# Tuning a minibinder against a RES domain-containing protein

Our target was a RES domain-containing protein from Bacteroidota.

Target sequence: MMLVYRIASCQHINDLSGKGAALYGGRWNSKDIHMVYTAESAALALLETVVHIGKIPERGYCMITIKIPSDKILRTKPDKLPADWHKNPAPDILKTFGDQYIDEGKYVAMQVPSVIMPEGHNFLLNPAHADFKKVKITAQRTLTIDERLLHARGIQ

Starting binder: LLSNMSRESQKRFHRRFRRFLRRRRAARRNGGSSGPHRAANPDLASAFMSFMRRFFRAFFSER

Here is the predicted structure of the unmutated complex.
Amino acid sequence: MMLVYRIASCQHINDLSGKGAALYGGRWNSKDIHMVYTAESAALALLETVVHIGKIPERGYCMITIKIPSDKILRTKPDKLPADWHKNPAPDILKTFGDQYIDEGKYVAMQVPSVIMPEGHNFLLNPAHADFKKVKITAQRTLTIDERLLHARGIQ
Amino acid sequence: LLSNMSRESQKRFHRRFRRFLRRRRAARRNGGSSGPHRAANPDLASAFMSFMRRFFRAFFSER
């Protein structure tokens, strides 16, 4: 078992269905593919949140600590990713990889490098995997984002 | 090799993959009771999936 971290609006923080990713698509999934994006550390989860803030949610941000199985993780080889994997817009092949990982159903999580800090990793959970029943939220708290981070983004 | 394709080639490949995936997921929802005859061309579908699995595994490790 290992710990991963997710920050989201407090209104939706307990929803591990992957519904948000399925609705909008993401770097690693097409629309209609359910996936839960998490980070290897709380600090990385915070960085991922800050760079994507548009509007601060009315109910604020929450952070959850999630315990996941560590024996069925599909790990990327960073040197095999396309050279522009980190750019916006992302190359579509990343969605192909994520969609296939979900459809195969062999792994409970896929480990990918973070665009923000490639030395760190995000863990993309498969809510349809048989072992997802072992995934547990072990802690939750409200999260006040430090004003200096918001000021750097020009928020407030 | 897929990681070295042009953006346009990757987009076309992804569309082809998504079409195949939608058909496969629809077949699974019918409980398999409809059988394998729902595929328009099972030899092409099998070849495409073998191709995908080969390139997919080149980008990942299982440990």

Every structure and outcome here came from computational prediction, and none was measured.

## Trial 1: binder positions 56 and 59

We began with tyrosine in place of Phe56 and methionine in place of Phe59, and predicted affinity held level. In the second helix, Tyr56 left the target's Phe97 for Leu74 and Tyr101 and hydrogen-bonded to Glu104. Met59 still lay against the target's Lys80 and Phe97. We kept neither swap.

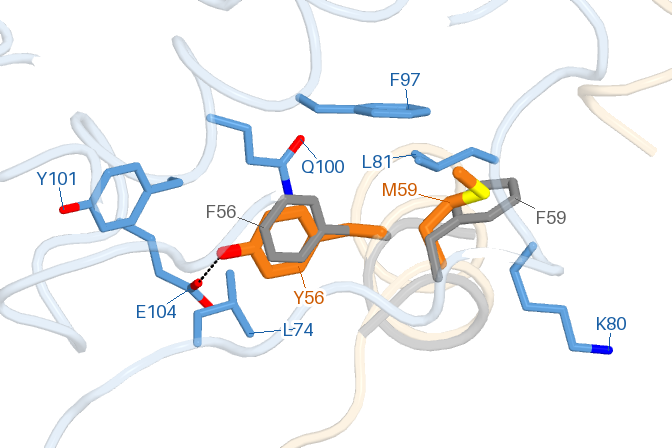
Tyr56 and Met59 near the target's Leu74, Phe97 and Glu104, with old side chains gray, new ones orange and target residues blue. Throughout, dashed lines are the polar contacts of just the one model drawn; the text follows the consensus of the predictions, so the two can differ.

## Trial 2: binder positions 14 and 61

With alanine in place of both His14 and Ser61, the design came out behind in the prediction. No reliable pose emerged. His14, in the first helix, had hydrogen-bonded to the target's Ser30 and Thr96, which alanine's side chain cannot do. Ser61 had bonded to the target's Arg75 through its backbone, so losing histidine was the likelier cause.

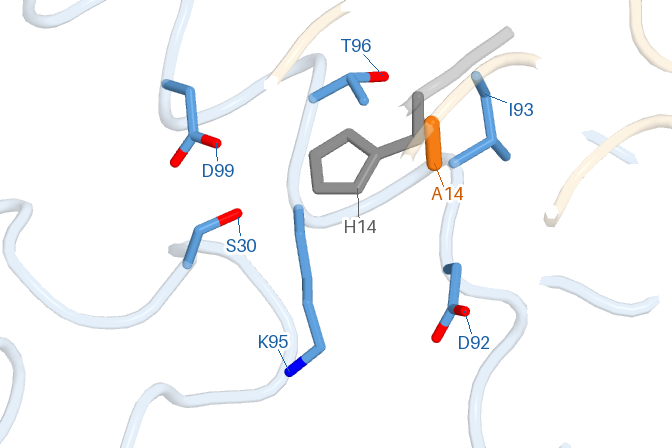
Alanine in place of His14, with the target's Ser30, Asp92 and Thr96.

## Trial 3: binder positions 2 and 24

Tryptophan in place of Leu2 and histidine in place of Arg24 left predicted binding essentially unchanged. Trp2 reached the target's Ile93, while His24 gave up a salt bridge to Asp103. The binder's Arg53 picked up that acid, perhaps compensating. The parent sequence stayed.

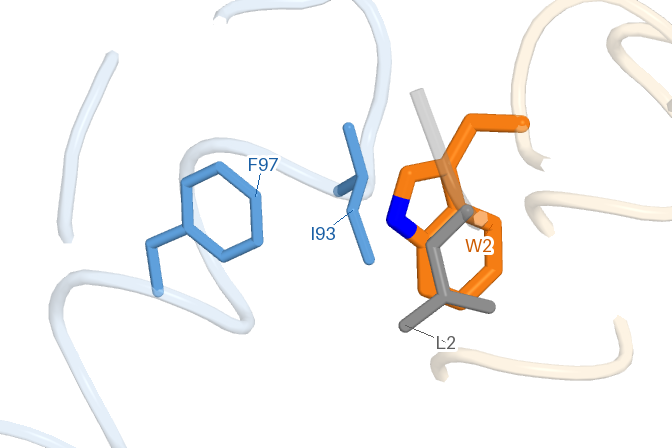
Tryptophan in place of Leu2, beside the target's Ile93 and Phe97.

## Trial 4: binder position 9

Next came glutamate in place of Ser9, and predicted affinity increased. Neither residue made lasting contact with the target, so the contacts offered no explanation. Glutamate may have steadied the first helix, since it favors helices more than serine does. This became the parent sequence.

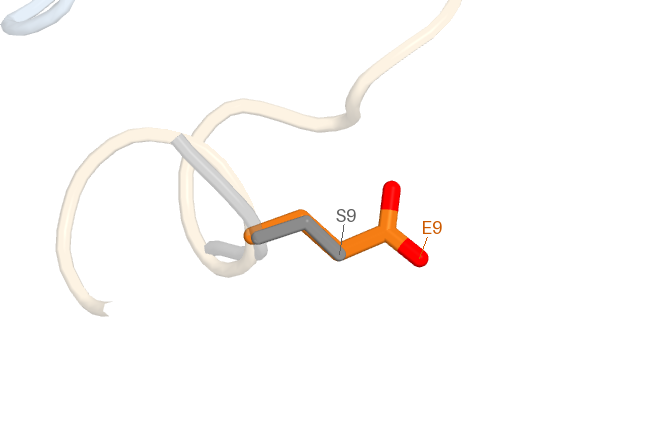
Glutamate in place of Ser9, with no target residue close enough to draw.

## Trial 5: binder positions 58 and 59

Histidine in place of Ala58, with tyrosine in place of Phe59, came out even in the prediction. Position 58 still only grazed the target, and Tyr59 preserved the packing on its Lys80 and Phe97. Neither swap was retained.

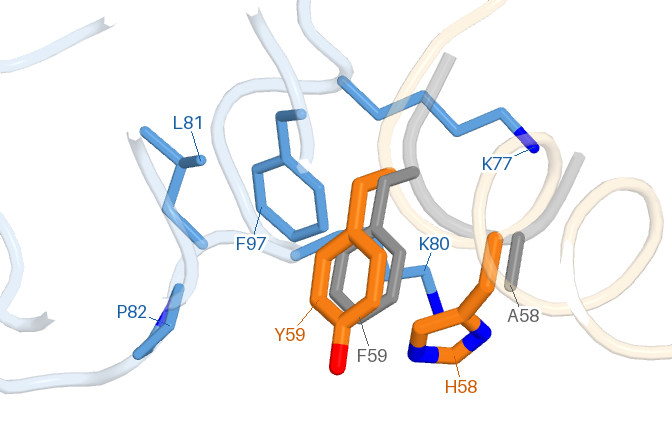
His58 and Tyr59 near the target's Lys77, Lys80 and Phe97.

## Trial 6: binder positions 17 and 56

With tyrosine in place of Phe17 and methionine in place of Phe56, the binder was predicted to bind far more tightly. Tyr17 still rested on the target's Thr96, Asp99 and Gln100, and now hydrogen-bonded to Gln100's side chain and backbone. Met56 maintained contact with the target's Phe97 and Gln100, while the binder's Arg57 and Ser61 engaged Lys77. Either swap could have contributed, and both entered the parent sequence.

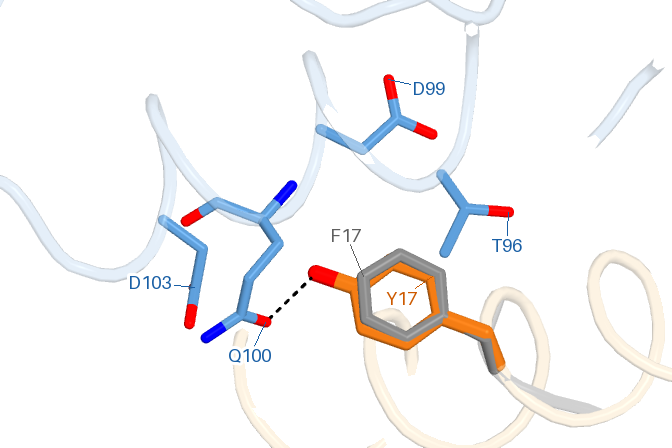
Tyrosine in place of Phe17, with the target's Thr96, Asp99 and Gln100.

## Trial 7: binder position 11

Glutamate in place of Lys11 made no real difference to predicted affinity. Lysine had only brushed the target's Asp92, and glutamate put a like charge nearby. This peripheral position apparently tolerated it, but we did not keep the swap.

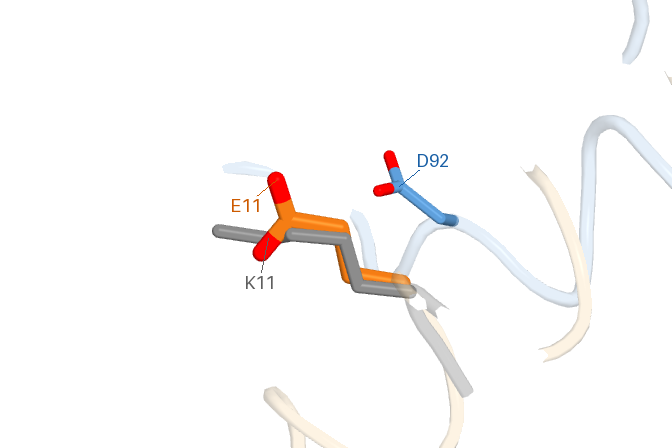
Glutamate in place of Lys11, near the target's Asp92.

## Trial 8: binder positions 53 and 60

Phenylalanine in place of Arg53 and tryptophan in place of Phe60 came out far behind in the prediction. From the binder's tail, Phe60 had nestled among the target's Leu74, Arg75, Thr76, Phe97 and Met110, but tryptophan held only Leu74. The larger ring probably did not fit, although Phe53, newly against the target's Gln100, may have shared responsibility.

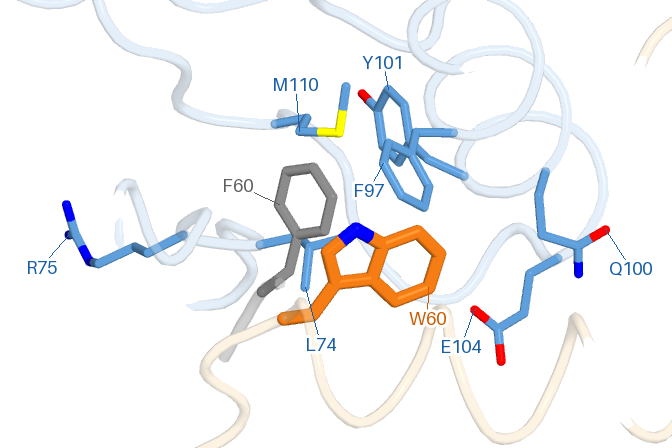
Tryptophan in place of Phe60, with the target's Leu74, Phe97 and Met110.

## Trial 9: binder positions 3 and 17

We then tried aspartate in place of Ser3 and phenylalanine in place of Tyr17, and predicted affinity stayed about the same. Asp3 skimmed the target's Leu81 and Pro82. Phe17 preserved the packing but lost the hydrogen bonds to the target's Gln100. Unless Asp3 masked a loss, that pointed toward Met56 as the main contributor in trial 6. Tyr17 stayed in the parent sequence.

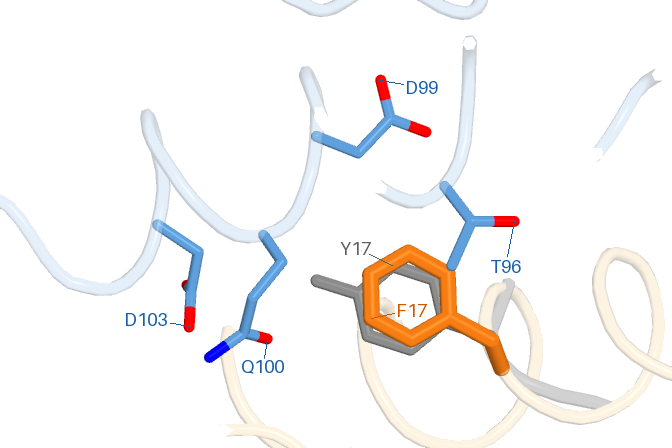
Phenylalanine in place of Tyr17, beside the target's Thr96 and Gln100.

## Trial 10: binder positions 53 and 59

Given leucine in place of Arg53 and aspartate in place of Phe59, the design was predicted to bind far more weakly. The pose moved, and neither new residue settled against the target. A small, charged side chain probably could not replace a ring on the target's Phe97, though the swaps were not tested separately.

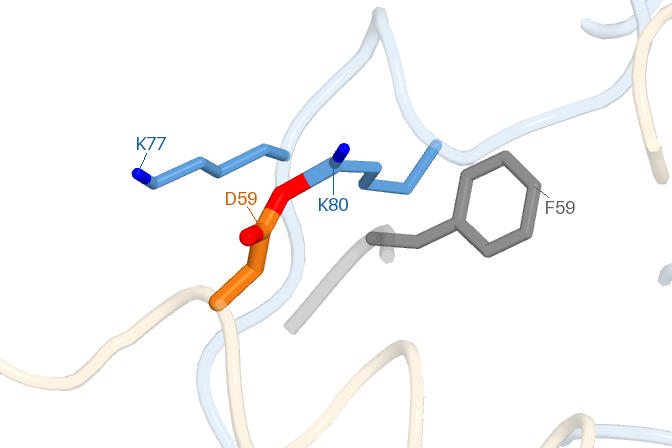
Aspartate in place of Phe59 near the target's Lys77 and Lys80, with the old binder laid onto the new pose.

## Trial 11: binder positions 18 and 59

Alanine in place of Arg18, together with leucine in place of Phe59, sharply decreased predicted affinity. Leu59 retained phenylalanine's partners. Ala18, however, lost the contacts with the target's Ser30 and Lys31 and the salt bridge to Asp99. That made arginine's removal the more plausible cause, without ruling out leucine.

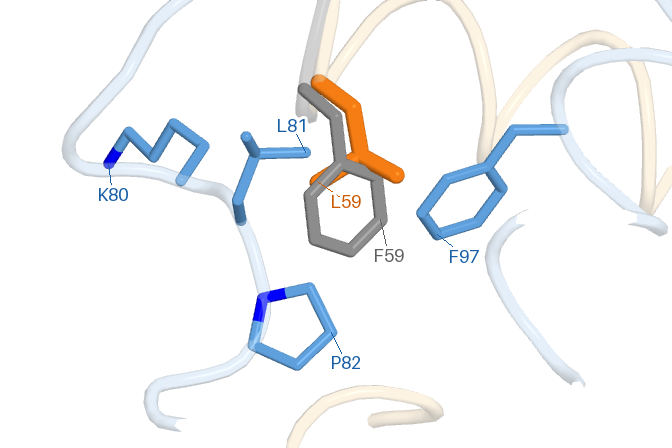
Leucine in place of Phe59, with the target's Lys80 and Phe97.

## Trial 12: binder positions 52 and 59

With valine in place of Met52 and tyrosine in place of Phe59, predicted affinity decreased. Val52 still met the target's Gln100, and Tyr59 extended to Leu81 and Pro82, so the contacts did not explain the drop. Tyr59 had been tolerated in trial 5, and valine's low helix propensity was one possible cause.

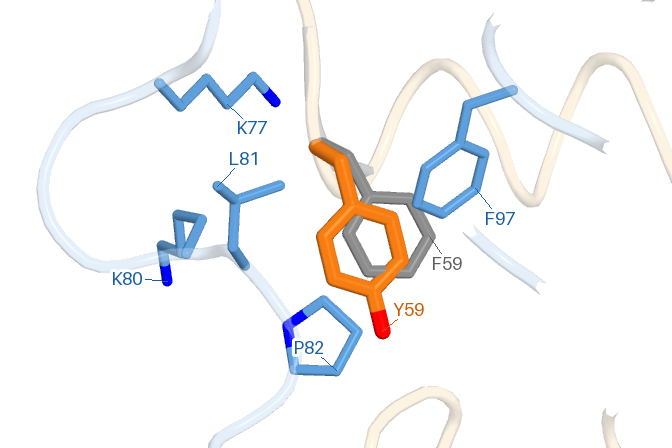
Tyrosine in place of Phe59, near the target's Lys80, Leu81, Pro82 and Phe97.

## Trial 13: binder position 56

Leucine in place of Met56 came out far behind in the prediction. It still touched the target's Gln100 but lost Phe97, and the binder's Met52, Arg57 and Phe60 also shed contacts. Methionine's flexible, unbranched chain seemed to suit this space better than branched leucine or, more tentatively, the earlier aromatic rings.

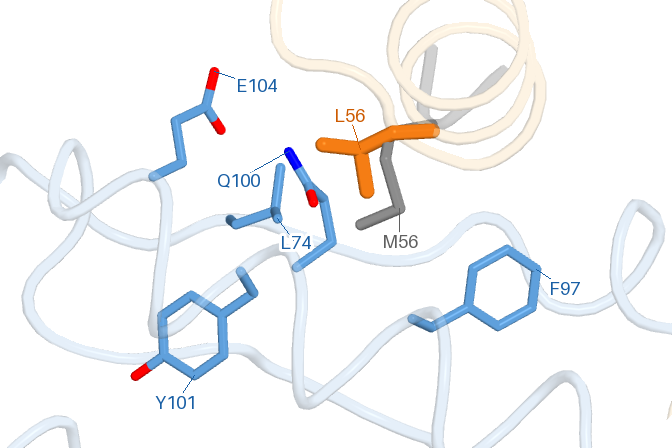
Leucine in place of Met56, with the target's Phe97 and Gln100.

## Trial 14: binder position 14

With glutamine in place of His14, the design was predicted to bind much more weakly. Glutamine preserved the hydrogen bonds to the target's Ser30 and Thr96 and added one to Asp99. Yet packing on Asp92 vanished, as did the salt bridge from the binder's Arg18 to Asp99. Together with the alanine result, this suggested that histidine's ring mattered beyond its hydrogen bonds.

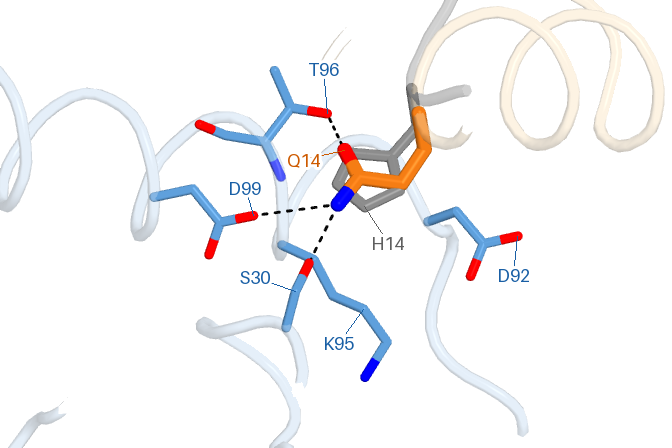
Glutamine in place of His14, among the target's Ser30, Asp92, Thr96 and Asp99.

## Trial 15: binder positions 10 and 49

Valine in place of Gln10 and leucine in place of Met49 came out ahead in the prediction. Val10 packed on the target's Asp92 as well as Ile93, a natural partner for a nonpolar side chain. Leu49 lost methionine's glancing contacts. The credit could not be divided, and both swaps joined the parent sequence.

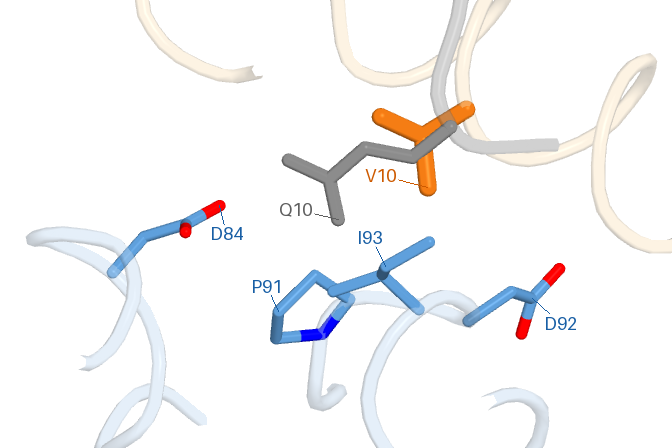
Valine in place of Gln10, beside the target's Asp92 and Ile93.

## Trial 16: binder positions 11 and 59

Arginine in place of Lys11, with tyrosine in place of Phe59, brought a large decrease in predicted affinity. The prediction gave no trustworthy pose. Lys11 had been marginal, while Phe59 had lain against the target's Lys80, Pro82 and Phe97. Both positions had tolerated changes before, so the cause remained unclear.

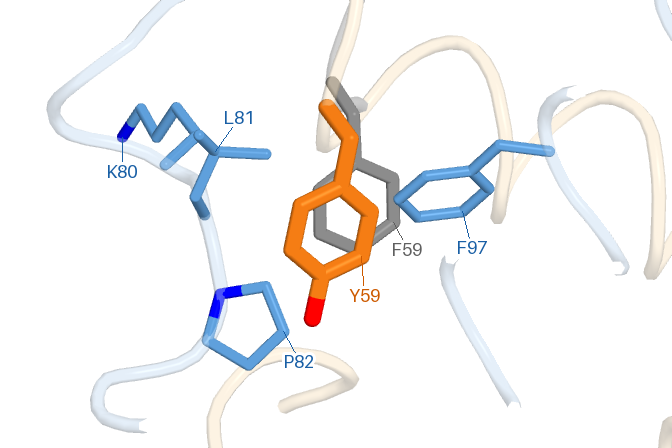
Tyrosine in place of Phe59, with the target's Lys80, Pro82 and Phe97.

## Trial 17: binder position 13

With valine in place of Phe13, the binder was predicted to bind far more weakly. Phenylalanine had covered the target's Ile93, and valine appeared too short to reach it. The binder's Leu2 also lost Ile93, and its Arg7 lost the target's Pro89 and Pro91, suggesting that the ring supported this end of the interface.

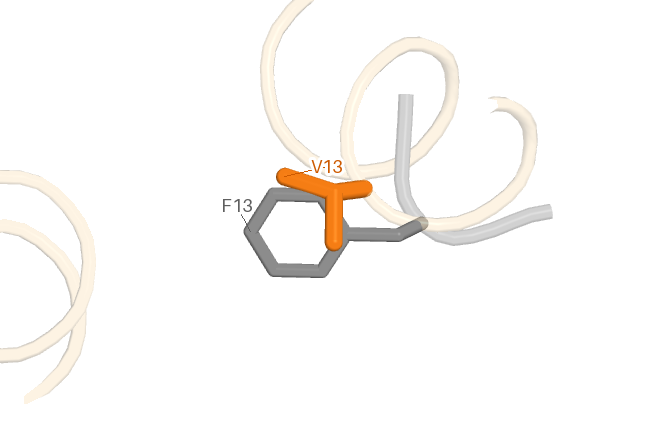
Valine in place of Phe13, with the old binder laid onto the new pose and no target residue close enough to draw.

## What the predictions favored

The best design came from trial 15 and carried Glu9, Val10, Tyr17, Leu49 and Met56. It came out far ahead of the starting binder, with a confidently predicted interface.

Final binder: LLSNMSREEVKRFHRRYRRFLRRRRAARRNGGSSGPHRAANPDLASAFLSFMRRFMRAFFSER

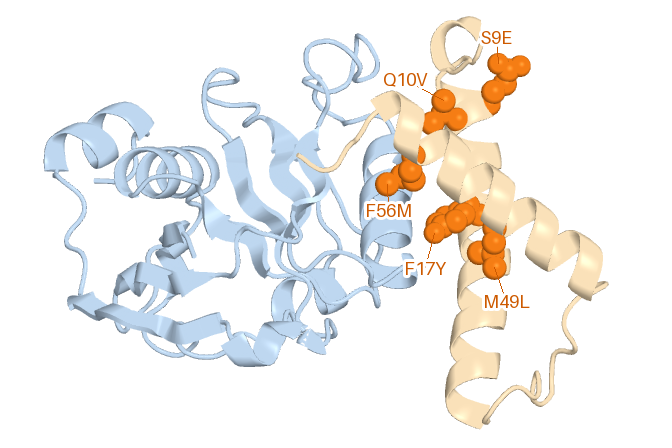
The final complex, with the target pale blue, the binder pale orange and side chains that differ from the start as orange spheres.

Along the binder's first helix, the predictions favored Phe13 and probably nonpolar Val10 against the target's Ile93, histidine at 14 by Ser30 and Thr96, and an aromatic ring at 17 over Thr96 and Gln100. Arg18 appeared worth keeping, and Glu9 helped without a steady contact. The binder's Arg7, Arg24 and Arg28 formed modelled salt bridges with the target's Asp84 or Asp103, though none was tested alone.

In the second helix and tail, the predictions favored methionine at 56 and phenylalanine at 60, gathered with a sizeable hydrophobic residue at 59 around the target's Phe97. Phenylalanine was the safest choice at 59.

The clearest swaps to avoid were valine at 13, glutamine at 14 and leucine at 56, each of which sharply decreased predicted affinity on its own. Paired swaps also argued, less firmly, against alanine at 14 or 18, aspartate at 59 and tryptophan at 60.